The target is ribosome maturation factor RimP from *Culicoidibacter larvae*, a protein that helps assemble the small ribosomal subunit.

Target sequence: MFVHEFIDSKHSEIEAIVKQQGAKLYEVSYVREAGNNILRVVVDTEKGIDLDTCVNISDALSVLLDEENTTDDEYFLDVCSPGAEKPLLDIDDVKAAIGNYIAFEFLVPTNGLDEIQGDLEAVNDDVLQVKYNQKGRFKTINVPYNEIKSIRLAVKF

The binder is a 67-residue miniprotein.

Starting binder sequence: MSEKQRKAREFLKDPENREKLREALERANPGEVIEVESSDGDFSLEVEVREDDGSIRLIAPLGEPRR

Predicted structure:
């Protein structure tokens, strides 16, 4: 069994392990970086990921993955946070981001725009109120969550 | 479980090793990587203080499938 197929088949178990350690699962991927094969498990906690959480997650995942088939390639587990530009995975994440600078993509480009970056001021009935700067003027857009393709925290320059 | 994976897990489960790592991480600057290698070269792992949010990143041998 190749690691990619294993990840797909075990995604629910991986998520459960992460939740048991008090974290939220953001991404599981298998990538090649700097000549190494990396199983990347992106997680976060309310207080931020610390050493003990990384170790506990790594240990539990090692046990789960011990069923791996034989292949020739060595790989590594990378347990990390999503960083400063954290994806907002559901409406609860979006609500928790009120007051933060965000970036979102429309499912279908709207008024010639495919992305907006701005301050998330409110979320009412799953409609986001976003204040953004267009050519030196602040504007506000109200966008339903179901019209958003992807949304993340963003860094204001 | 591969030998590298097992040794890395044993290293991280040792309270003394984990405390030494925690102390080193407290002194580390954001973006700084602490690399641990066994004396015989059997395994290595890295722990980093992430530059952008100060969180901890752990990269460890997961294992290798048998041939």
């Amino acid at each position: 069994m190749f690691v990619h197929e294993f990840i797909d088949s075990k995604h629910s178990e991986i998520e459960a392990i992460v939740k048991q350690q008090g974290a939220k699962l953001y991404e599981v991927s298998y990538v090649r970086e700097a000549g190494n094969n990396i199983l990347r498990v992106v997680v976060d906690t309310e207080k931020g990921i610390d050493l003990d959480t990384c170790v506990n997650i790594s240990d539990a995942l090692s046990v789960l993955l011990d069923e791996e088939n034989t292949t020739d390639d060595e790989y590594f587990l990378d347990v990390c946070s999503p960083g400063a530009e954290k994806p907002l995975l559901d409406i609860d994440d979006v609500k928790a981001a009120i007051g933060n600078y965000i970036a979102f993509e429309f499912l279908v480009p709207t008024n010639g725009l495919d992305e907006i970056q701005g301050d998330l001021e409110a979320v009412n009935d799953d409609v986001l109120q976003v204040k953004y700067n267009q050519k030196g003027r602040f504007k506000t857009i109200n966008v339903p969550y179901n019209e958003i393709k992807s949304i993340r925290l963003a860094v204001k320059f | 479980m591969s030998e590298k994976q097992r040794k890395a897990r044993e290293f991280l489960k040792d309270p003394e090793n984990r405390e030494k790592l925690r102390e080193a991480l407290e002194r580390a600057n954001p973006g700084e990587v602490i690399e641990v290698e066994s004396s015989d070269g059997d395994f290595s792992l890295e722990v980093e203080v992430r530059e952008d949010d100060g969180s901890i990143r752990l990269i460890a041998p997961l294992g290798e499938p048998r041939r």

Every structure and every outcome described here is a computer's prediction; nothing has been measured at the bench.

The site joins two surfaces of the target. One is helical, with L51, C54, V55 and L65 offering grease and D52, D59 and D66 offering negative charge. The other is a strand running from Y75 to C80, flanked by acidic loop residues such as D73, E74 and E85. The binder lays helices 1 and 2 on the helical surface and pairs its strand 3 with the target's strand. Each variant below is compared with the incumbent, the best design so far, and replaces it only if predicted to be better.

The first variant makes four changes to the starting design: Q to E at position 5 in helix 1, R to E at position 18 in helix 2, and A to V at position 60 and L to R at position 62, both in strand 3. In the incumbent, Q5 grazes the target's S62, R18 forms a salt bridge with D52 and packs against L51 and V55, A60 shares a backbone hydrogen bond with L77, and L62 packs among L39, S62, L65, Y75, F76 and L77. The modelled interface deteriorates, and the starting design stays. R62 gains a salt bridge with D66 but gives up L39, F76 and L77. E18 now sits beside D52, negative against negative, which is one plausible cost among four changes that cannot be separated.

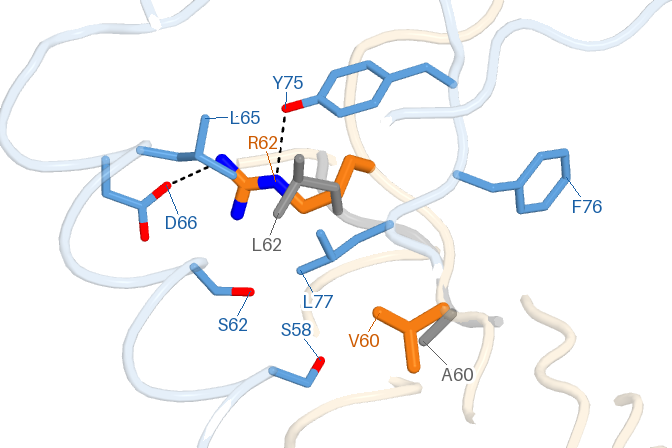
L to R at position 62 and A to V at position 60, with the old side chains in gray, the new ones in orange and target residues including L65, D66, Y75 and L77 in blue. Each close-up shows one of several predicted models, with close polar atoms joined by dashes; the text counts only contacts that most of the models share.

The next variant changes L to F at position 58 and A to G at position 60, both in strand 3, E to L at position 64 in the following loop, and R to M at position 67, the chain's end. L58 packs on the target's C54 and V55 and shares a backbone hydrogen bond with V79; E64 rests on E74 despite their matching charges; R67 touches nothing lasting. Together the changes are predicted to be severely harmful, and none is kept. The model cannot place this variant reliably, so there are no new contacts to read and no single change to blame.

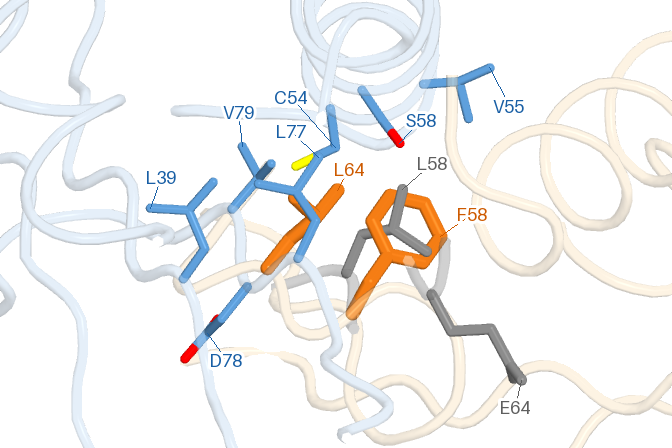
L to F at position 58 and E to L at position 64, laid onto the earlier design's pose near C54, V55, L77 and V79.

A single change follows: R to Q at position 57, in the middle of strand 3. R57 forms a salt bridge with the target's D78 and packs on C80, although the positively charged R40 is also nearby. The modelled interface deteriorates drastically, and R57 stays. Again the predicted placement is too uncertain to supply contacts. Q is polar but uncharged, so the loss of the charge that answers D78 is the likely reason.

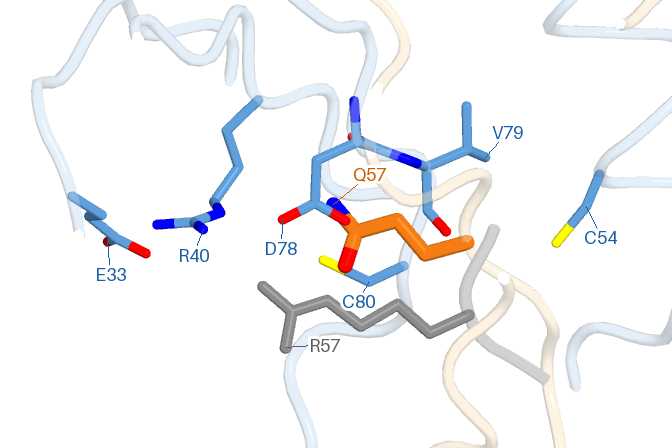
R to Q at position 57, laid onto the earlier design's pose near R40, D78 and C80.

Now K becomes N at position 4 in helix 1, and E becomes Q at position 48 in strand 2. K4 forms a salt bridge with the target's E74, while E48 has no lasting contact. This pair is predicted to be helpful, and both changes carry forward. N4 exchanges the salt bridge for a hydrogen bond with E74, and Q48 still touches nothing. On paper that looks like a weaker contact, so the contacts do not explain the gain.

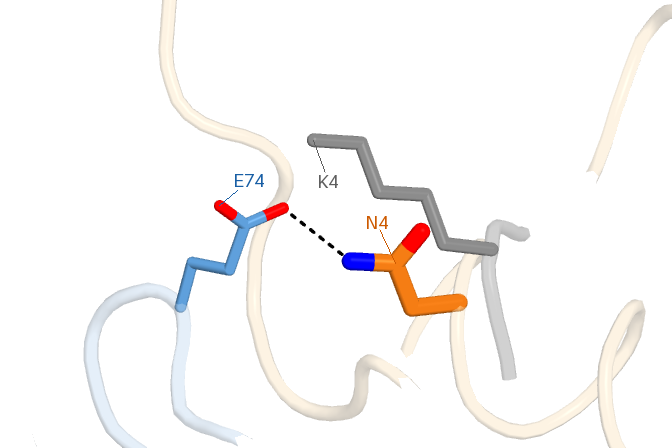
K to N at position 4, facing E74.

With N4 and Q48 in place, the next variant changes only A to V at position 60. A60 offers its backbone hydrogen bond to the target's L77 and little else. The modelled interface improves, and V60 joins the incumbent. The backbone bond survives. V is larger and greasier than A, which probably suits a spot beside L77, though no new side-chain packing is recorded there.

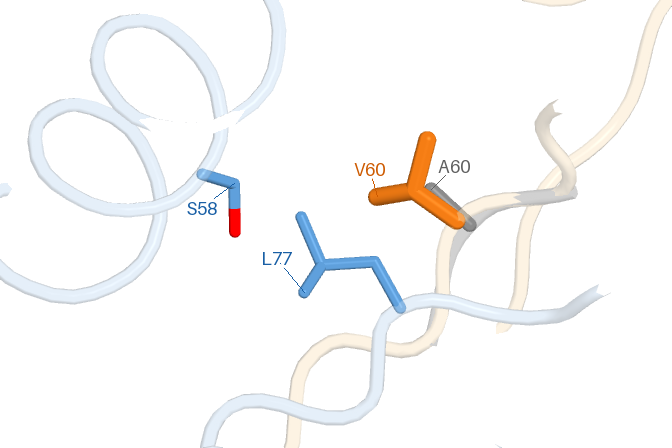
A to V at position 60, near S58 and L77.

Position 46, in strand 2, is tested next with E to L. E46 has no lasting contact with the target. The change is predicted to be harmless, neither gain nor loss, and the incumbent keeps E46. L46 finds no partner either, which fits the flat result.

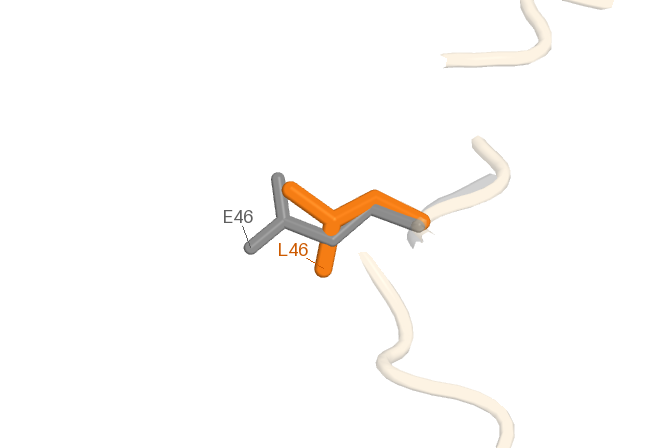
E to L at position 46, with no target residue close enough to be drawn.

Three changes come together here: L to P at position 45 and R to M at position 50, both in strand 2, and I to V at position 56 in strand 3. L45 is idle at the interface, R50 hydrogen-bonds to both the backbone and the side chain of the target's S81, and I56 packs on D50 and L51. The modelled interface is essentially unchanged, so none is adopted. M50 replaces its hydrogen bonds with packing on C80 and S81, while V56 keeps its neighbors and adds C54. Contacts lost and gained may simply balance.

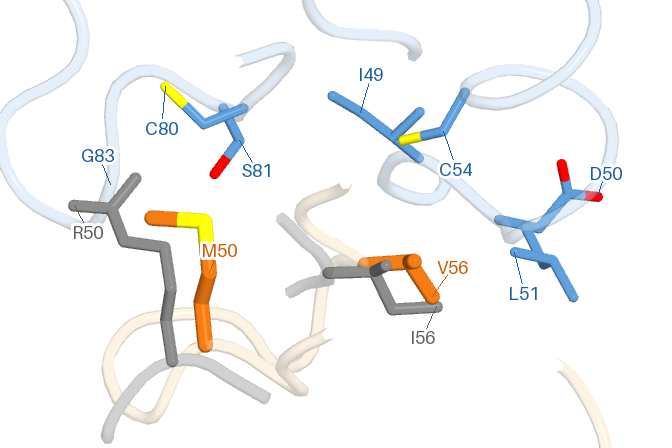
I to V at position 56 and R to M at position 50, near I49, L51, C54, C80 and S81.

Strand 3 then has its greasy side chains reshuffled: L to V at position 58, I to L at position 59 and L to I at position 62. L58 packs on the target's C54 and V55, I59 on F76 and D78, and L62 on Y75 and L77. The variant is predicted to be harmful, and the incumbent stands. V58 loses V55, L59 loses F76 and I62 loses L77, while the backbone pairing at 58 and 62 persists. All three remain greasy, so poorer fit is the likely fault, shared among them in unknown proportion.

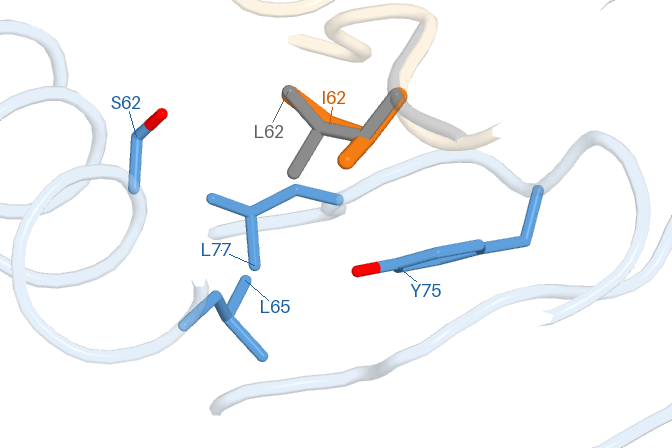
L to I at position 62, near S62, L65, Y75 and L77.

Next comes E to R at position 64, in the loop after strand 3. E64 holds the target's D72 and E74 through backbone hydrogen bonds. The outcome is level, and E64 remains. R64 keeps both backbone bonds and adds a salt bridge with D73. The new attraction brings no predicted benefit, and the contacts do not say why.

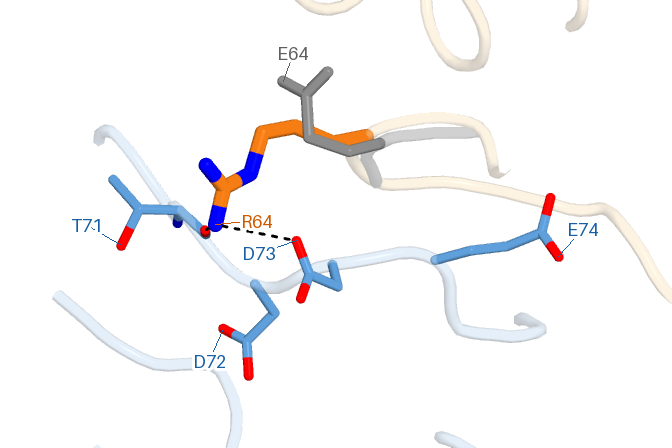
E to R at position 64, near T71, D72, D73 and E74.

Another variant combines L to V at position 25 in helix 2, S to A at position 55 and L to F at position 62 in strand 3, and P to M at position 65 in the loop. L25 packs on the target's L51, S55 hydrogen-bonds to S81, L62 packs on Y75 and L77, and P65 just reaches E74. The modelled interface deteriorates, and all four changes are dropped. F62 actually reaches more residues, adding S62 and L65, but A55 has no side-chain polarity to bond S81 and V25 merely grazes L51. The lost hydrogen bond may matter, though nothing isolates it.

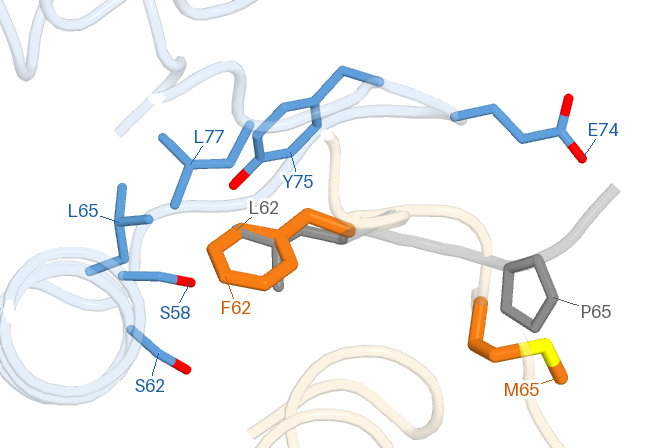
L to F at position 62 and P to M at position 65, near S62, L65, E74, Y75 and L77.

M50 and V56 return in the next variant, now with K to R at position 13 in helix 1 and L to V at position 25 in helix 2. In the incumbent K13 has no lasting partner, L25 packs on the target's L51, R50 bonds to S81, and I56 packs on D50 and L51. The modelled interface improves, and all four changes carry forward. R13 gains a salt bridge with D59, V25 still packs on L51, and M50 and V56 make the same contacts as before. Since M50 and V56 were level in their earlier trio, R13's new charge pairing is a reasonable suspect, but it is not isolated from V25.

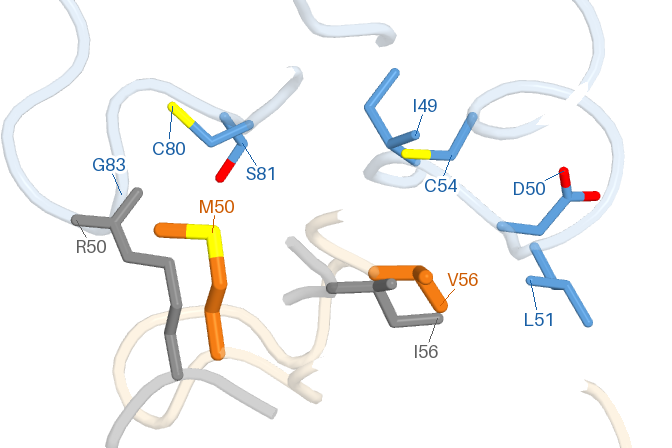
I to V at position 56 and R to M at position 50, near D50, L51, C54, C80 and S81.

Against this new incumbent, four changes are made: Q to R at position 5 in helix 1, M back to R at position 50 in strand 2, D to A at position 53 in the loop before strand 3, and I to K at position 59 in strand 3. Q5 hydrogen-bonds to the target's Y75, M50 packs on C80 and S81, D53 bonds to S81, and I59 packs on F76 and D78. The combination is predicted to be strongly harmful, and nothing is kept. R5 gains a salt bridge with D66, yet A53 touches nothing and K59 keeps only F76. Placing a charged side chain where a greasy one packed is a likely cost, alongside the loss at position 53.

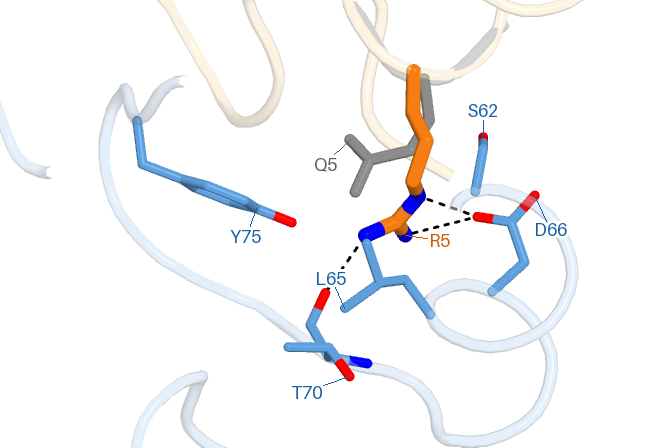
Q to R at position 5, near L65, D66, T70 and Y75.

The following variant takes R back to K at position 13, and changes V to L at position 56 and E to P at position 64. R13 forms its salt bridge with the target's D59, V56 packs on D50, L51 and C54 and pairs with I49 through the backbone, and E64 has backbone bonds to D72 and E74. The modelled interface deteriorates, and the incumbent stays. K13 lets go of D59, L56 loses C54 and the pairing with I49, and P64 keeps only the bond to E74. Each position gives something up, so the blame is shared.

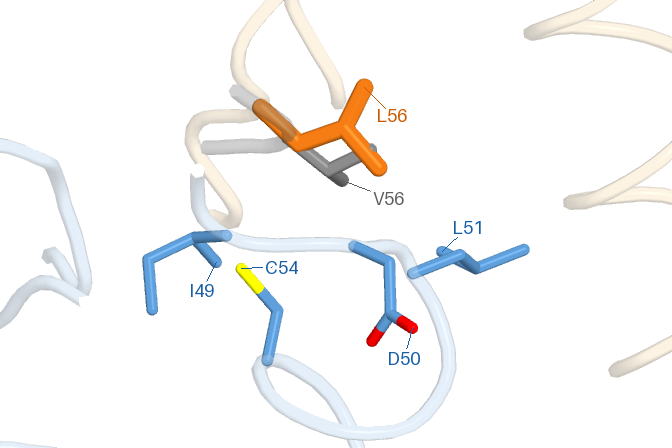
V to L at position 56, near I49, D50, L51 and C54.

Two outlying positions change next: E to R at position 16 in helix 2, and E to L at position 46 in strand 2. Neither glutamate has a lasting contact with the target. The pair is predicted to be harmless, with no real movement, and is not adopted. R16 stays idle, and L46 only skims V155 and K156, in keeping with the flat result.

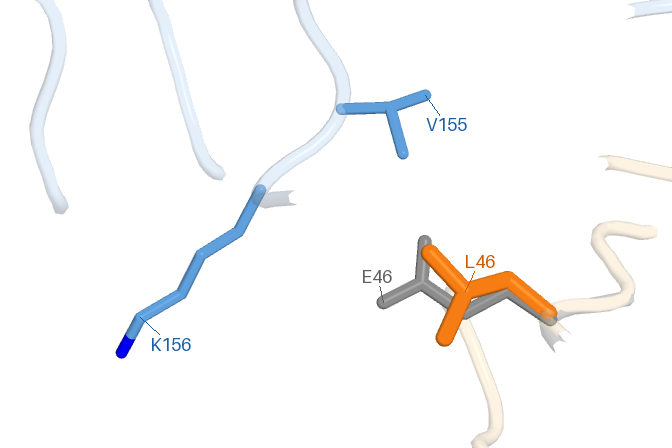
E to L at position 46, near V155 and K156, with the old binder laid onto the new pose.

R16 is tried again, this time with L to P at position 45 in strand 2. Both old residues, E16 and L45, are away from the target. The modelled interface holds steady, and the incumbent is unchanged. Neither new residue finds a partner.

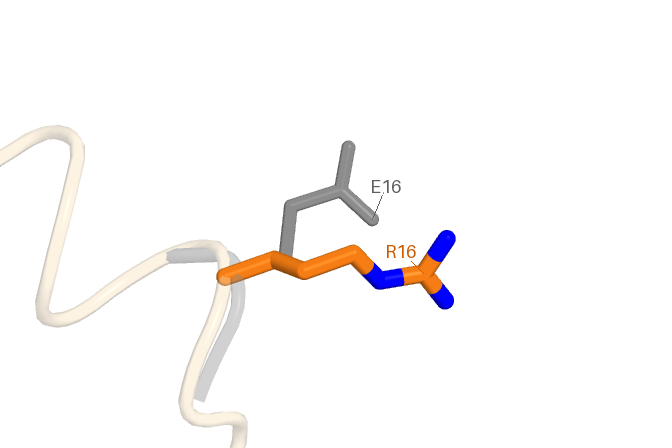
E to R at position 16, with no target residue close enough to be drawn.

Next, Q becomes D at position 5 and E becomes R at position 10, both in helix 1, and E becomes L at position 46. Q5 hydrogen-bonds to the target's Y75; E10 and E46 have no lasting contact. The trio is predicted to be helpful, and D5, R10 and L46 all enter the incumbent. Yet D5 and R10 touch nothing, and L46 again only skims V155 and K156. The contacts leave the gain unexplained. L46 was neutral both alone and beside R16, but nothing separates D5 from R10.

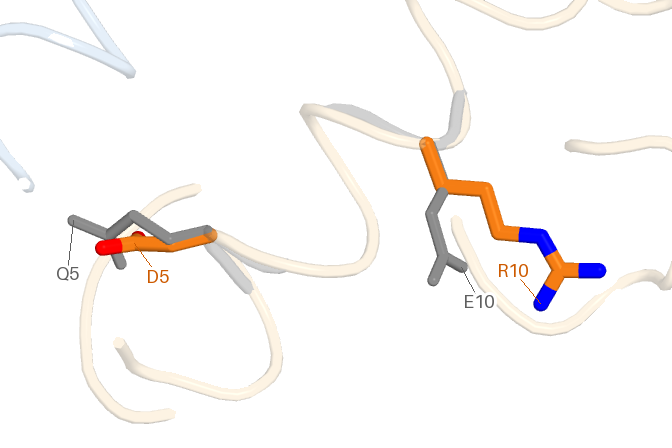
Q to D at position 5 and E to R at position 10, with the old binder laid onto the new pose and no target residue close enough to be drawn.

Strand 3 is revisited with G to E at position 54 and L to Y at position 58. G54 lies lightly against the target's I49, and L58 packs on C54 and V55 while pairing with V79. The modelled interface deteriorates severely, and both changes are discarded. No dependable placement emerges. Y is bulkier and more polar than L, and E brings size and charge where G had neither; either could be at fault.

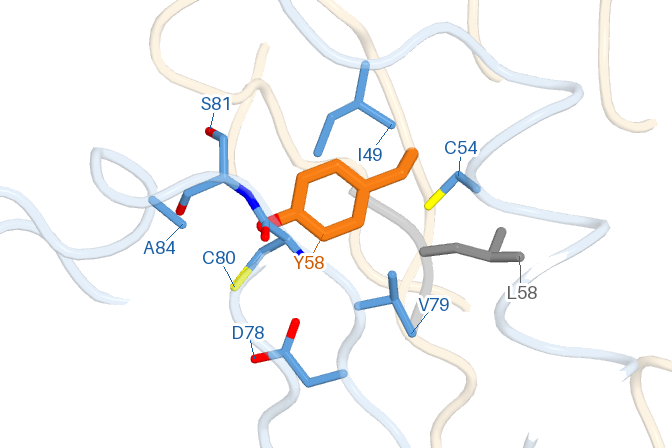
L to Y at position 58, laid onto the earlier design's pose near C54, D78, V79 and C80.

Another foursome changes D to H at position 53, S to T at position 55, R to K at position 57 and E to R at position 64. D53 brushes the target's G48 and S81, S55 hydrogen-bonds to the backbone of I49, R57 forms salt bridges with D78 and E85, and E64 keeps its backbone bonds to D72 and E74. The result is predicted to be strongly harmful, and the incumbent survives. K57 holds D78 but loses E85, T55 loses its hydrogen bond, and H53 touches nothing, while R64 gains D73. The weakened contacts at 55 and 57 may contribute, but four changes cannot be untangled.

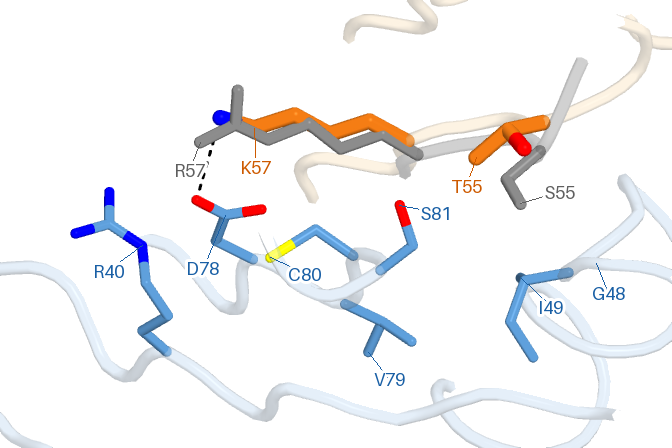
R to K at position 57 and S to T at position 55, near R40, I49, D78, C80 and S81.

The best design overall is therefore the incumbent that gained D5, R10 and L46, which is predicted to bind far better than the starting design.

Final binder sequence: MSENDRKARRFLRDPENREKLREAVERANPGEVIEVESSDGDFSLLVQVMEDDGSVRLIVPLGEPRR

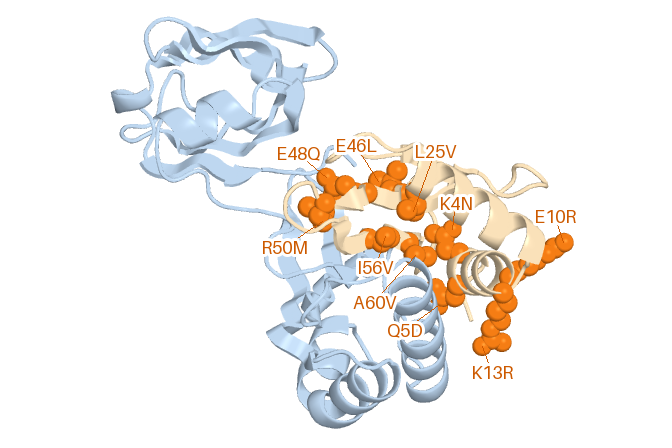
The whole final complex, with the target in pale blue, the binder in pale orange and the side chains that differ from the start as orange spheres.

What does this target want from a binder? The predictions favor a strand 3 that pairs with the target's strand and keeps R at position 57, facing D78 and E85. Q there is severely harmful on its own; whether K could serve is unsettled, because it was tried only in company. Greasy side chains suit positions 58, 59 and 62, where L, I and L outlast every replacement tried, though always in mixed variants. V at position 60 is the clearest single gain. At position 56, V appears in a level variant and a better one, L only in a worse one.

On the helices, the predictions favor positive charge facing the target's acids: R9 toward D66, R13 toward D59 and R18 toward D52. The support is indirect, since no change at 13 or 18 was tested alone. N at position 4, opposite E74, came with a gain shared with Q48.

It seems prudent to avoid negative charge beside D52, charged side chains in the greasy strip of strand 3, and disturbance of D53, G54 and S55, whose replacements all sit in losing variants. Positions 16, 45 and 46 look tolerant. Position 64 accepts R alone without benefit, which is a reminder that an added salt bridge need not improve the prediction.